# A nanobody against a Methanomicrobiaceae plasmid stabilization protein

The surface this nanobody covered ran along a helix lined with charged and polar side chains, then onto a pair of phenylalanines and a neighbouring hydrophobic strand. It belonged to a plasmid stabilization system protein from Methanomicrobiaceae, of which the sequence here may be one domain. Every structure and outcome below was computed, and none rests on a binding measurement.

Target sequence: MAFRLSYSSSARHALKKIPREISLRLVSELKSLAEEKDPAFFLKNLHGFDNPPLYSLRIGRYRAVMSVLDDVMIIHVIEIGHRSSVYRRF

Starting nanobody: EVQLVESGGGVVQPGGSLRLSCVASRITFPLYLMAWYRQTPGNQRDWLATINSGGRAKYADSVKGRFTVSRDNAKNTVYLQMNSLRPEDTALYYCRDTGFNYWGQGTLVTVSS

Here is the predicted structure of the unmutated complex.
């Protein structure tokens, strides 16, 4: 069964600010993952997050950090670079 | 717009092997999730395998162990290696970019003695 996609306010604002080509690609790839039975299978686990685990998807210099629940993929952060505000949040 | 072209189909005897290719063109980024499907007349397209850009792949039970999906990102190409082919594998085979929901035209595989 498909997952619902949910974007945090931070992720929604980032999608408006990053290059349009990247944001369209990222949204498209997240939608395709949400159609999978097990989206996490295709995603990279983020080190240091086990309860609950967090995952990432990279497009170019950008990455989306997310959790995958029973029926919802929650996109918490979309950002540039190696360091992530996600460690401050979690 | 993305264009996907499958090739490598043909006629093969049971137990034989074929390698299908799917070439993507008119893309600005490597495609992320690529999938293979097949279709017989009068039926819906059946999912066979999905592969991400890093090469991690998942398979339908009906083809697991016989089919292998792989990709060469430098060539924007996805492959389907089909081994131990059976008459029930006869179908039109499609590749799909699930992100943009583009499909190729298909390549026909016939498995018969």
């Amino acid at each position: 069964m498909a997952f619902r996609l949910s974007y945090s306010s931070s992720a929604r604002h980032a999608l408006k600010k990053i290059p349009r080509e990247i944001s369209l690609r990222l949204v498209s790839e997240l939608k395709s993952l949400a159609e999978e039975k097990d989206p996490a299978f295709f995603l990279k686990n983020l080190h240091g997050f086990d309860n609950p685990p967090l995952y990432s998807l990279r497009i170019g210099r950008y990455r989306a950090v997310m959790s995958v629940l029973d029926d919802v993929m929650i996109i918490h952060v979309i950002e540039i670079g190696h360091r992530s505000s996600v460690y401050r949040r979690f | 717009e993305v264009q996907l072209v499958e090739s490598g189909g043909g006629v093969v005897q049971p137990g034989g092997s074929l390698r299908l290719s799917c070439v993507a063109s008119r893309i600005t980024f490597p495609l992320y999730l690529m999938a293979w499907y097949r279709q017989t007349p009068g039926n819906q397209r059946d999912w066979l395998a999905t592969i991400n850009s890093g090469g991690r792949a998942k398979y339908a039970d009906s083809v697991k162990g016989r089919f292998t999906v792989s990709r060469d990102n430098a060539k924007n190409t996805v492959y389907l290696q089909m081994n131990s082919l059976r008459p029930e594998d006869t179908a039109l085979y499609y590749c799909r970019d699930t992100g943009f929901n583009y499909w190729g035209q298909g390549t026909l595989v016939t498995v018969s003695s």

Residues are numbered sequentially along each chain, without an antibody numbering scheme. At the start, the nanobody's CDR1 loop lay across the target's helix from E21 to L33 and reached target L57 and F42. CDR2 gathered around target F41 and F42, while CDR3 met target R25 and S28.

A script chose the swaps, all in the nanobody. Each candidate was built on and compared with the parent sequence, meaning the top design at that point.

## CDR2 and the phenylalanine pair

The first candidate, N to S at position 52, was predicted to bind worse. In CDR2, the asparagine had rested against target F42 and hydrogen-bonded to its backbone. With serine, the complex could not be modelled reliably, so the contacts offered no explanation.

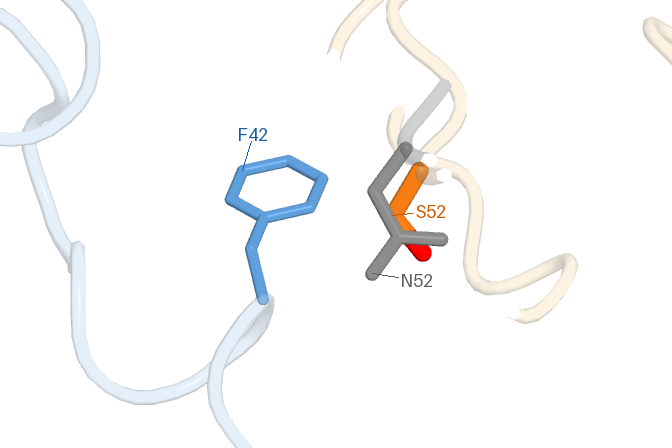
N to S at position 52 beside target F42, with the old side chain in gray, the new one in orange and target residues in blue. Only one of the repeated predictions is pictured each time, with dashes for its possible hydrogen bonds; the text goes by what most predictions agree on, which may be fewer bonds.

Pairing N to S at position 52 with G to E at position 54 gave a predicted gain and a new parent sequence. S52 kept the asparagine's contacts, and E54 lay against target K44, where glycine had made no steady contact. Since serine alone had lost ground, the glutamate appeared to make the difference, perhaps helped by lysine's opposite charge, although no salt bridge was seen.

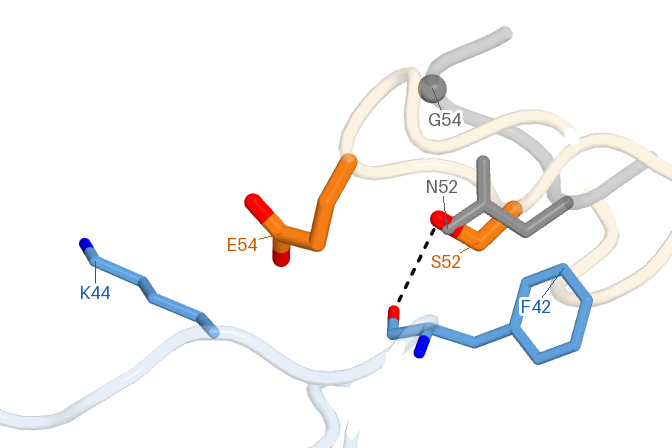
N to S at position 52 and G to E at position 54, with target F42 and K44.

## CDR3 and CDR1 along the helix

G to A at position 99 with F to P at position 100 brought a predicted loss. In CDR3, alanine sat closer to target S28 and E29 than glycine had, and its backbone hydrogen-bonded to target R25. Proline, however, only grazed target R25 and S28, which the phenylalanine had covered. Losing that ring may have outweighed the new contacts.

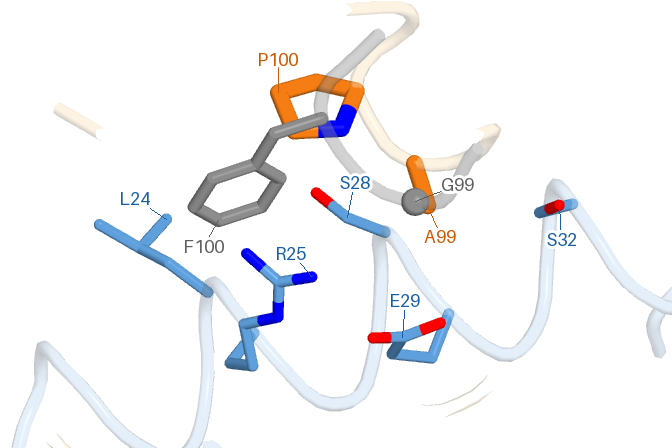
G to A at position 99 and F to P at position 100, with target L24, R25, S28, E29 and S32.

The next candidate combined L to I at position 31, Y to F at position 32 and G to S at position 99. It was predicted to bind better and became the parent sequence. I31 stayed peripheral, and S99 settled against target S28 and E29. F32 gave up tyrosine's hydrogen bond to the target F42 backbone but added nonpolar contact with target L33 and F42. That plausibly suited this hydrophobic patch, though no single swap could be credited.

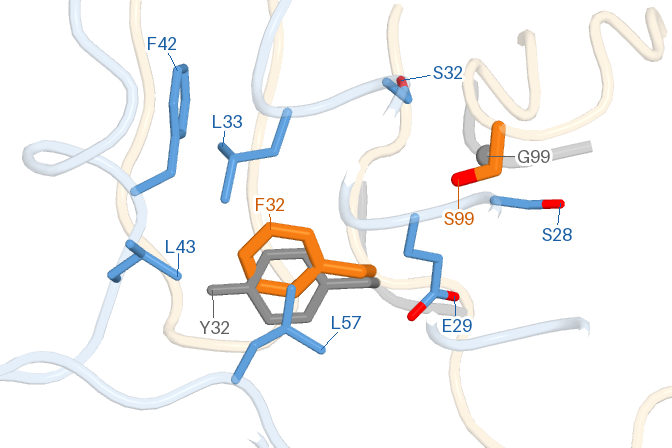
Y to F at position 32 and G to S at position 99, with target S28, E29, L33, F42, L43 and L57.

A large predicted loss followed I to D at position 31 with K to I at position 58. The aspartate formed a salt bridge with target R25, but also sat near the like charge of target E29. In CDR2, isoleucine retained target F42 while losing lysine's contact with target F41 and its salt bridge to target D38. Either swap could have been costly.

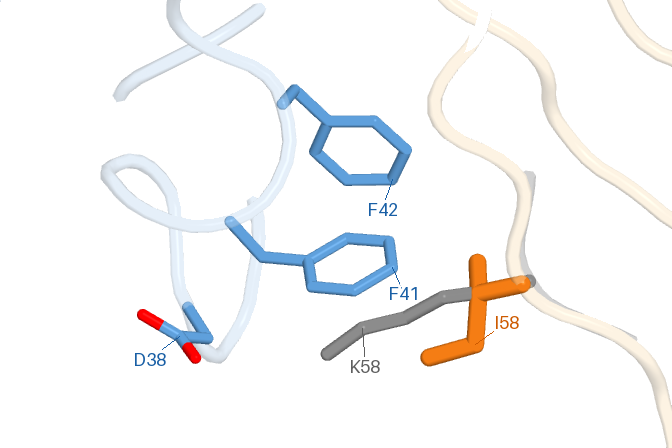
K to I at position 58, with target D38, F41 and F42.

With F to L at position 32 and A to Y at position 57, the nanobody was predicted to bind far worse. Leucine no longer reached target L33, F42 or L43, and the backbone hydrogen bond to target E29 disappeared. Position 57 only brushed target F41 with either residue, so the missing ring at 32 seemed the likelier cause.

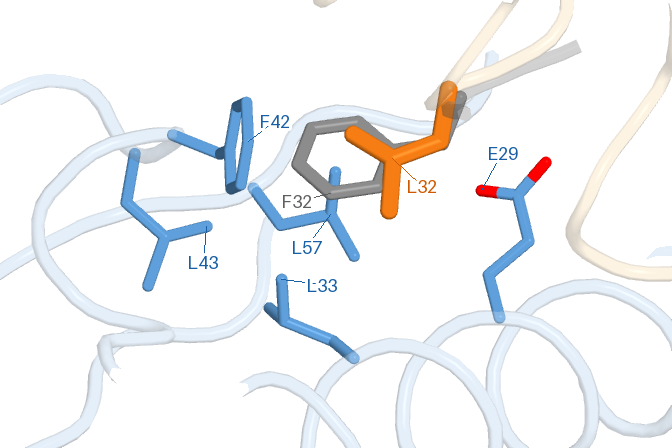
F to L at position 32, with target E29, L33, F42, L43 and L57.

F to L at position 29 left predicted binding about the same, and the parent sequence stayed. This CDR1 leucine kept the ring's contacts with target I22 and I59, trading target G60 for E21 and R25. The site apparently tolerated a different hydrophobic shape.

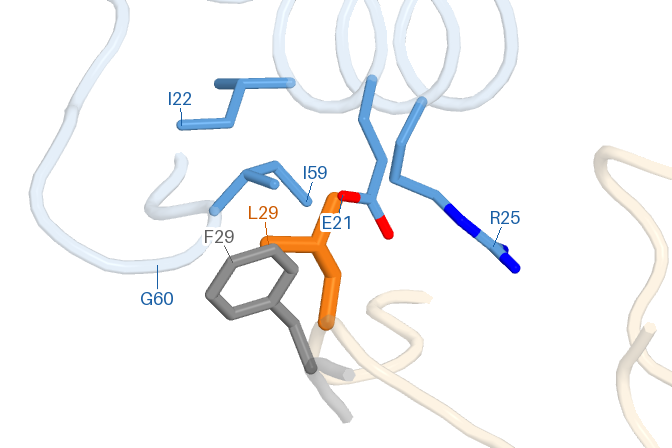
F to L at position 29, with target E21, I22, R25, I59 and G60.

## The hydrophobic middle of the interface

P to I at position 30 together with L to D at position 33 was predicted to bind much worse. The proline had scarcely met target E29, whereas the nanobody's L33 had nestled against the target's own L33 and F42. No dependable complex emerged, but placing a carboxylate against those nonpolar groups would be expected to be unfavourable.

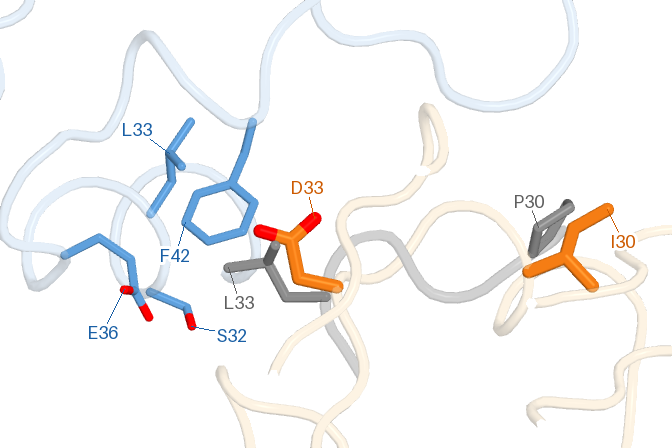
P to I at position 30 and L to D at position 33, laid onto the parent's pose, with target S32, L33, E36 and F42.

Combining L to D at position 33 with S to W at position 52 produced a large predicted loss. Both original residues had touched target F42, and the candidate's placement was too uncertain to read. The aspartate was again a suspect, as was tryptophan's bulk where a small serine had bonded to the target backbone.

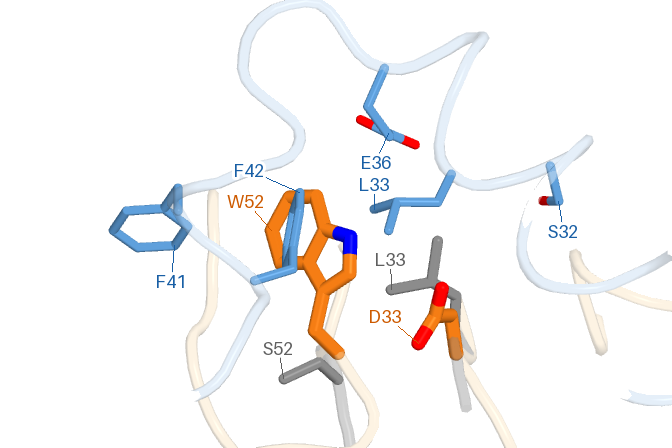
L to D at position 33 and S to W at position 52, laid onto the parent's pose, with target S32, L33, E36, F41 and F42.

On its own, F to I at position 32 was predicted to bind worse. Isoleucine kept target E29 and L57 and picked up I59, but like leucine it lost target L33, F42 and L43. Nanobody T28 also lost its hydrogen bond to target E21. Despite new contacts elsewhere, an aliphatic side chain seemed unable to span the patch as the ring had.

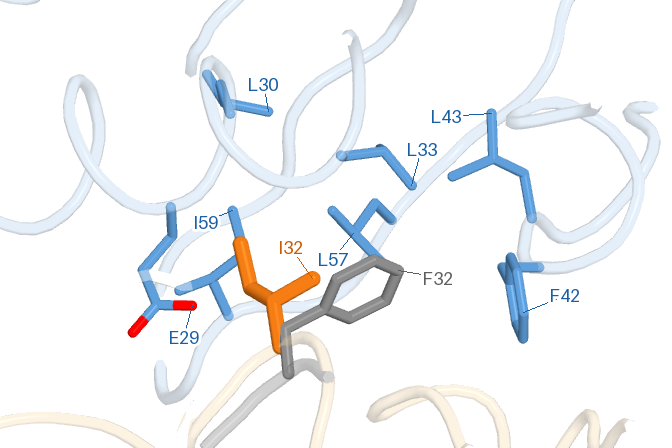
F to I at position 32, with target E29, L33, F42, L43, L57 and I59.

For L to R at position 33, the predicted loss was large. Arginine still touched target L33 and F42, and added salt bridges to target E29 and E36 and a hydrogen bond to target S32. Meanwhile, nanobody F29 lost target I22 and G60, and nanobody F32 lost its backbone bond to target E29. The long, charged side chain may have won its contacts by unseating the rest of CDR1.

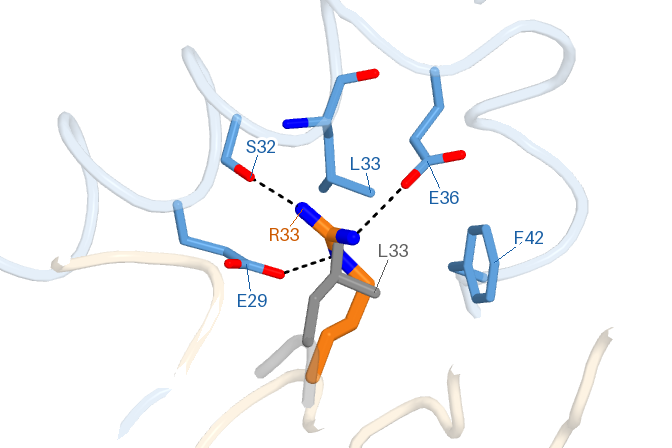
L to R at position 33, with target E29, S32, L33, E36 and F42.

L to V at position 33 plus R to T at position 56 was predicted to bind far worse. Both swaps shortened side chains that had met target F42, with the CDR2 arginine also covering target F41. Reduced reach was a plausible cause, but there was no trustworthy model of the complex to check it against.

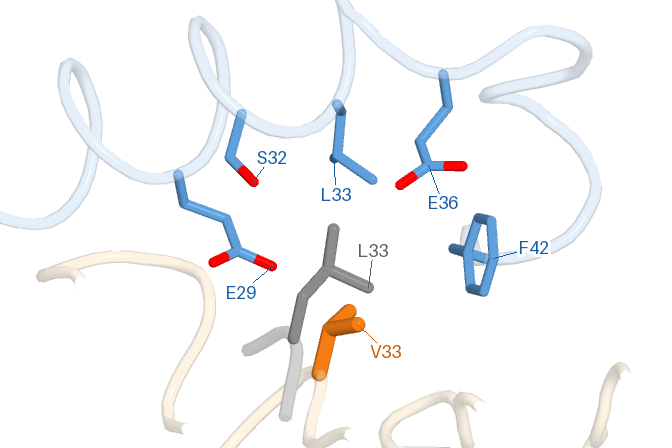
L to V at position 33, with target E29, S32, L33, E36 and F42.

## The flanks of CDR1 and CDR2

F to Y at position 29 delivered a predicted gain and was carried into the parent sequence. Tyrosine touched target I22, I59 and G60 just as phenylalanine had. No hydrogen bond appeared for the added hydroxyl, so the contacts left the improvement unexplained.

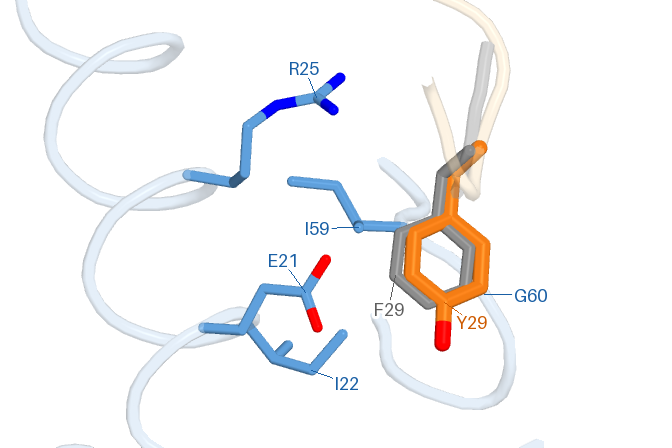
F to Y at position 29, with target E21, I22, R25, I59 and G60.

A candidate carrying I to R at position 31 and R to Y at position 56 was predicted to bind much worse. R31 put a positive charge near target R25. Y56 kept target F41 and F42 and reached L43, but lacked arginine's hydrogen bond to the F41 backbone. Repulsion, the missing bond or both could have been responsible.

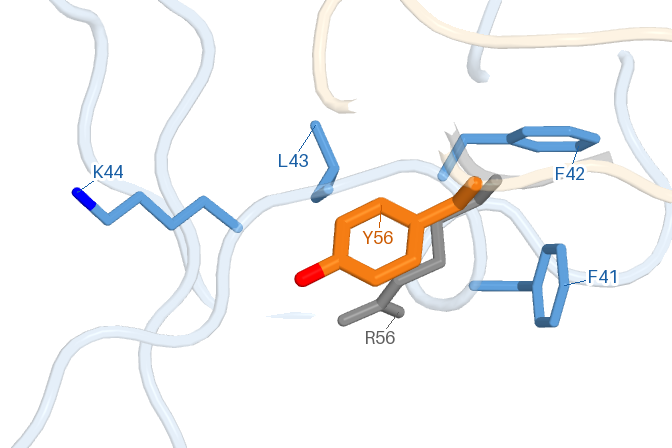
R to Y at position 56, with target F41, F42, L43 and K44.

T to Q at position 50 with A to L at position 57 led to a large predicted loss. In CDR2, glutamine kept threonine's contact with target F42 and added a hydrogen bond to target E36, while position 57 remained marginal to target F41. These contacts did not account for the result.

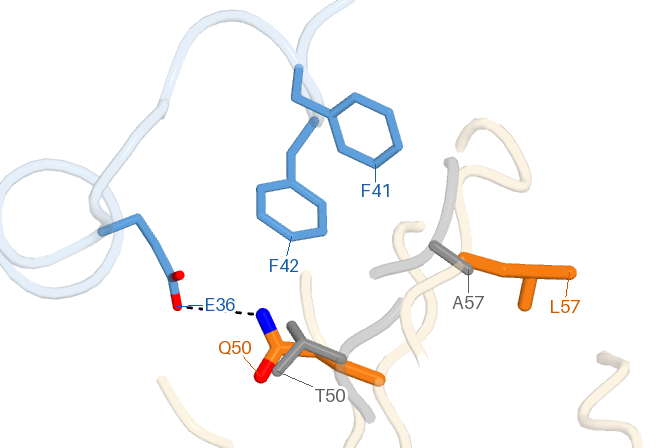
T to Q at position 50 and A to L at position 57, with target E36, F41 and F42.

## Close contacts with F42 and the helix

Predicted binding was far worse after T to R at position 50 and S to E at position 99, and the nanobody could not be placed with confidence. Threonine had adjoined target F42, and serine target S28 and E29. Larger residues may have crowded either site, and glutamate would have brought a like charge toward target E29.

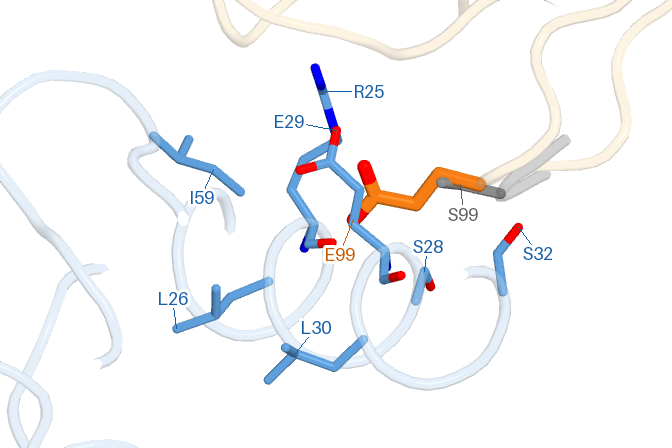
S to E at position 99, laid onto the parent's pose, with target R25, S28, E29 and S32.

S to Y at position 52 alone caused a large predicted loss. Serine had tucked against target F42 and bonded to its backbone, whereas tyrosine yielded no reliable arrangement. Taken with the tryptophan candidate, this suggested too little room for an aromatic ring.

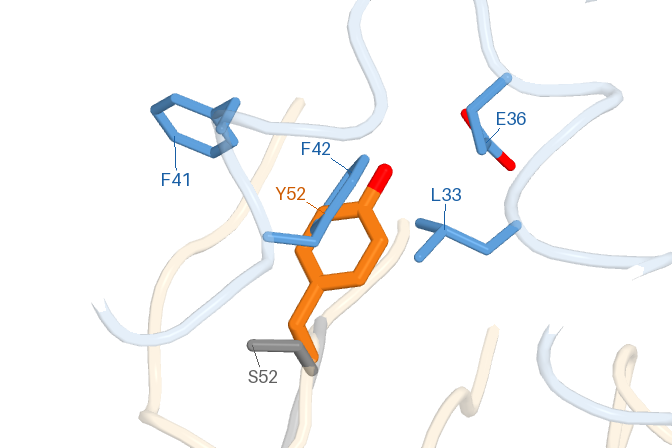
S to Y at position 52, laid onto the parent's pose, with target L33, E36, F41 and F42.

S to G at position 99 was predicted to bind better and gave a new parent sequence. Glycine only skimmed the helix where serine had pressed against it. However, nanobody I31 now met target R25, and nanobody L33 gained contact with target S32 and a backbone hydrogen bond to target E29. Removing the side chain may have let CDR1 settle closer. It also suggested that the earlier triple swap owed its gain to position 31 or 32.

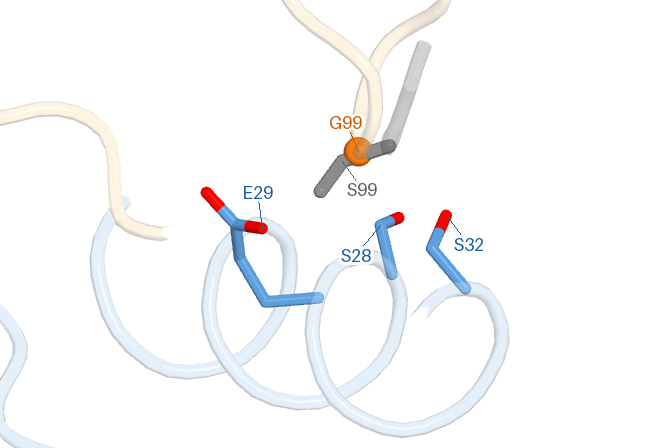
S to G at position 99, with target S28, E29 and S32.

F to Y at position 32 with S to N at position 52, both starting residues, resulted in a predicted loss. Tyrosine regained its hydrogen bond to the target F42 backbone but gave up nonpolar contact with target L33, F42 and L43. Asparagine matched serine's contacts, while nanobody E54 lost target K44 and nanobody R56 lost target F42. The two swaps' effects could not be separated.

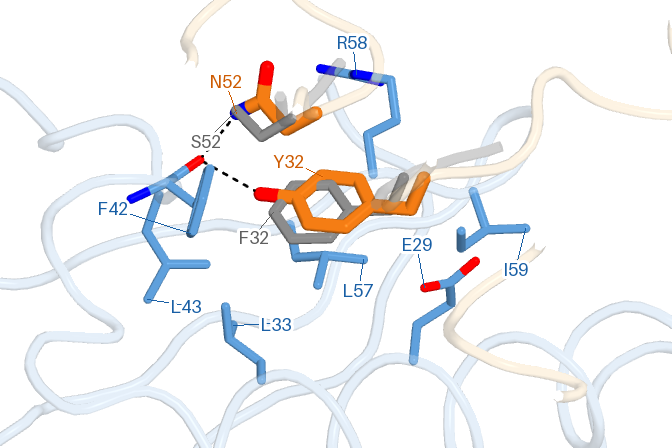
F to Y at position 32 and S to N at position 52, with target E29, L33, F42, L43 and L57.

## The whole interface

The best design overall was the parent sequence with glycine restored at 99. It differed from the start by carrying Y29, I31, F32, S52 and E54, had a confidently modelled interface and was predicted to bind far better.

Final nanobody: EVQLVESGGGVVQPGGSLRLSCVASRITYPIFLMAWYRQTPGNQRDWLATISSEGRAKYADSVKGRFTVSRDNAKNTVYLQMNSLRPEDTALYYCRDTGFNYWGQGTLVTVSS

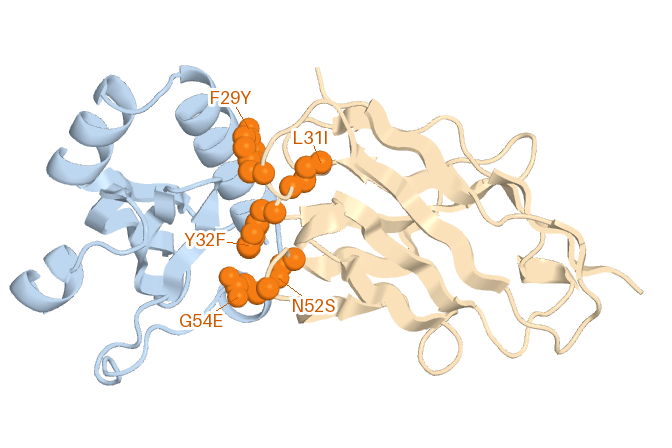
The final complex, with the target in pale blue, the nanobody in pale orange and side chains that differ from the start as orange spheres.

At the centre, the predictions favoured phenylalanine at nanobody position 32, spanning target L33, F42, L43 and L57, and leucine at 33 beside it. Both anchored their backbones to target E29. Position 29 accepted either a ring or leucine against target I22 and I59, with tyrosine preferred.

In CDR2, the predictions favoured a small serine at 52 together with glutamate at 54 near target K44. T50, R56 and K58 surrounded the target's phenylalanines and looked worth keeping, though they were only changed alongside other swaps. In CDR3, glycine at 99 and an aromatic ring at 100 best suited the helix.

The predictions argued against aliphatic replacements at 32, charge at 33 and bulky rings at 52, and less directly against charge at 31, near target R25 and E29. Candidates with new salt bridges still lost ground, so added polar contacts appeared to matter less than preserving the close hydrophobic fit around target L33 and F42.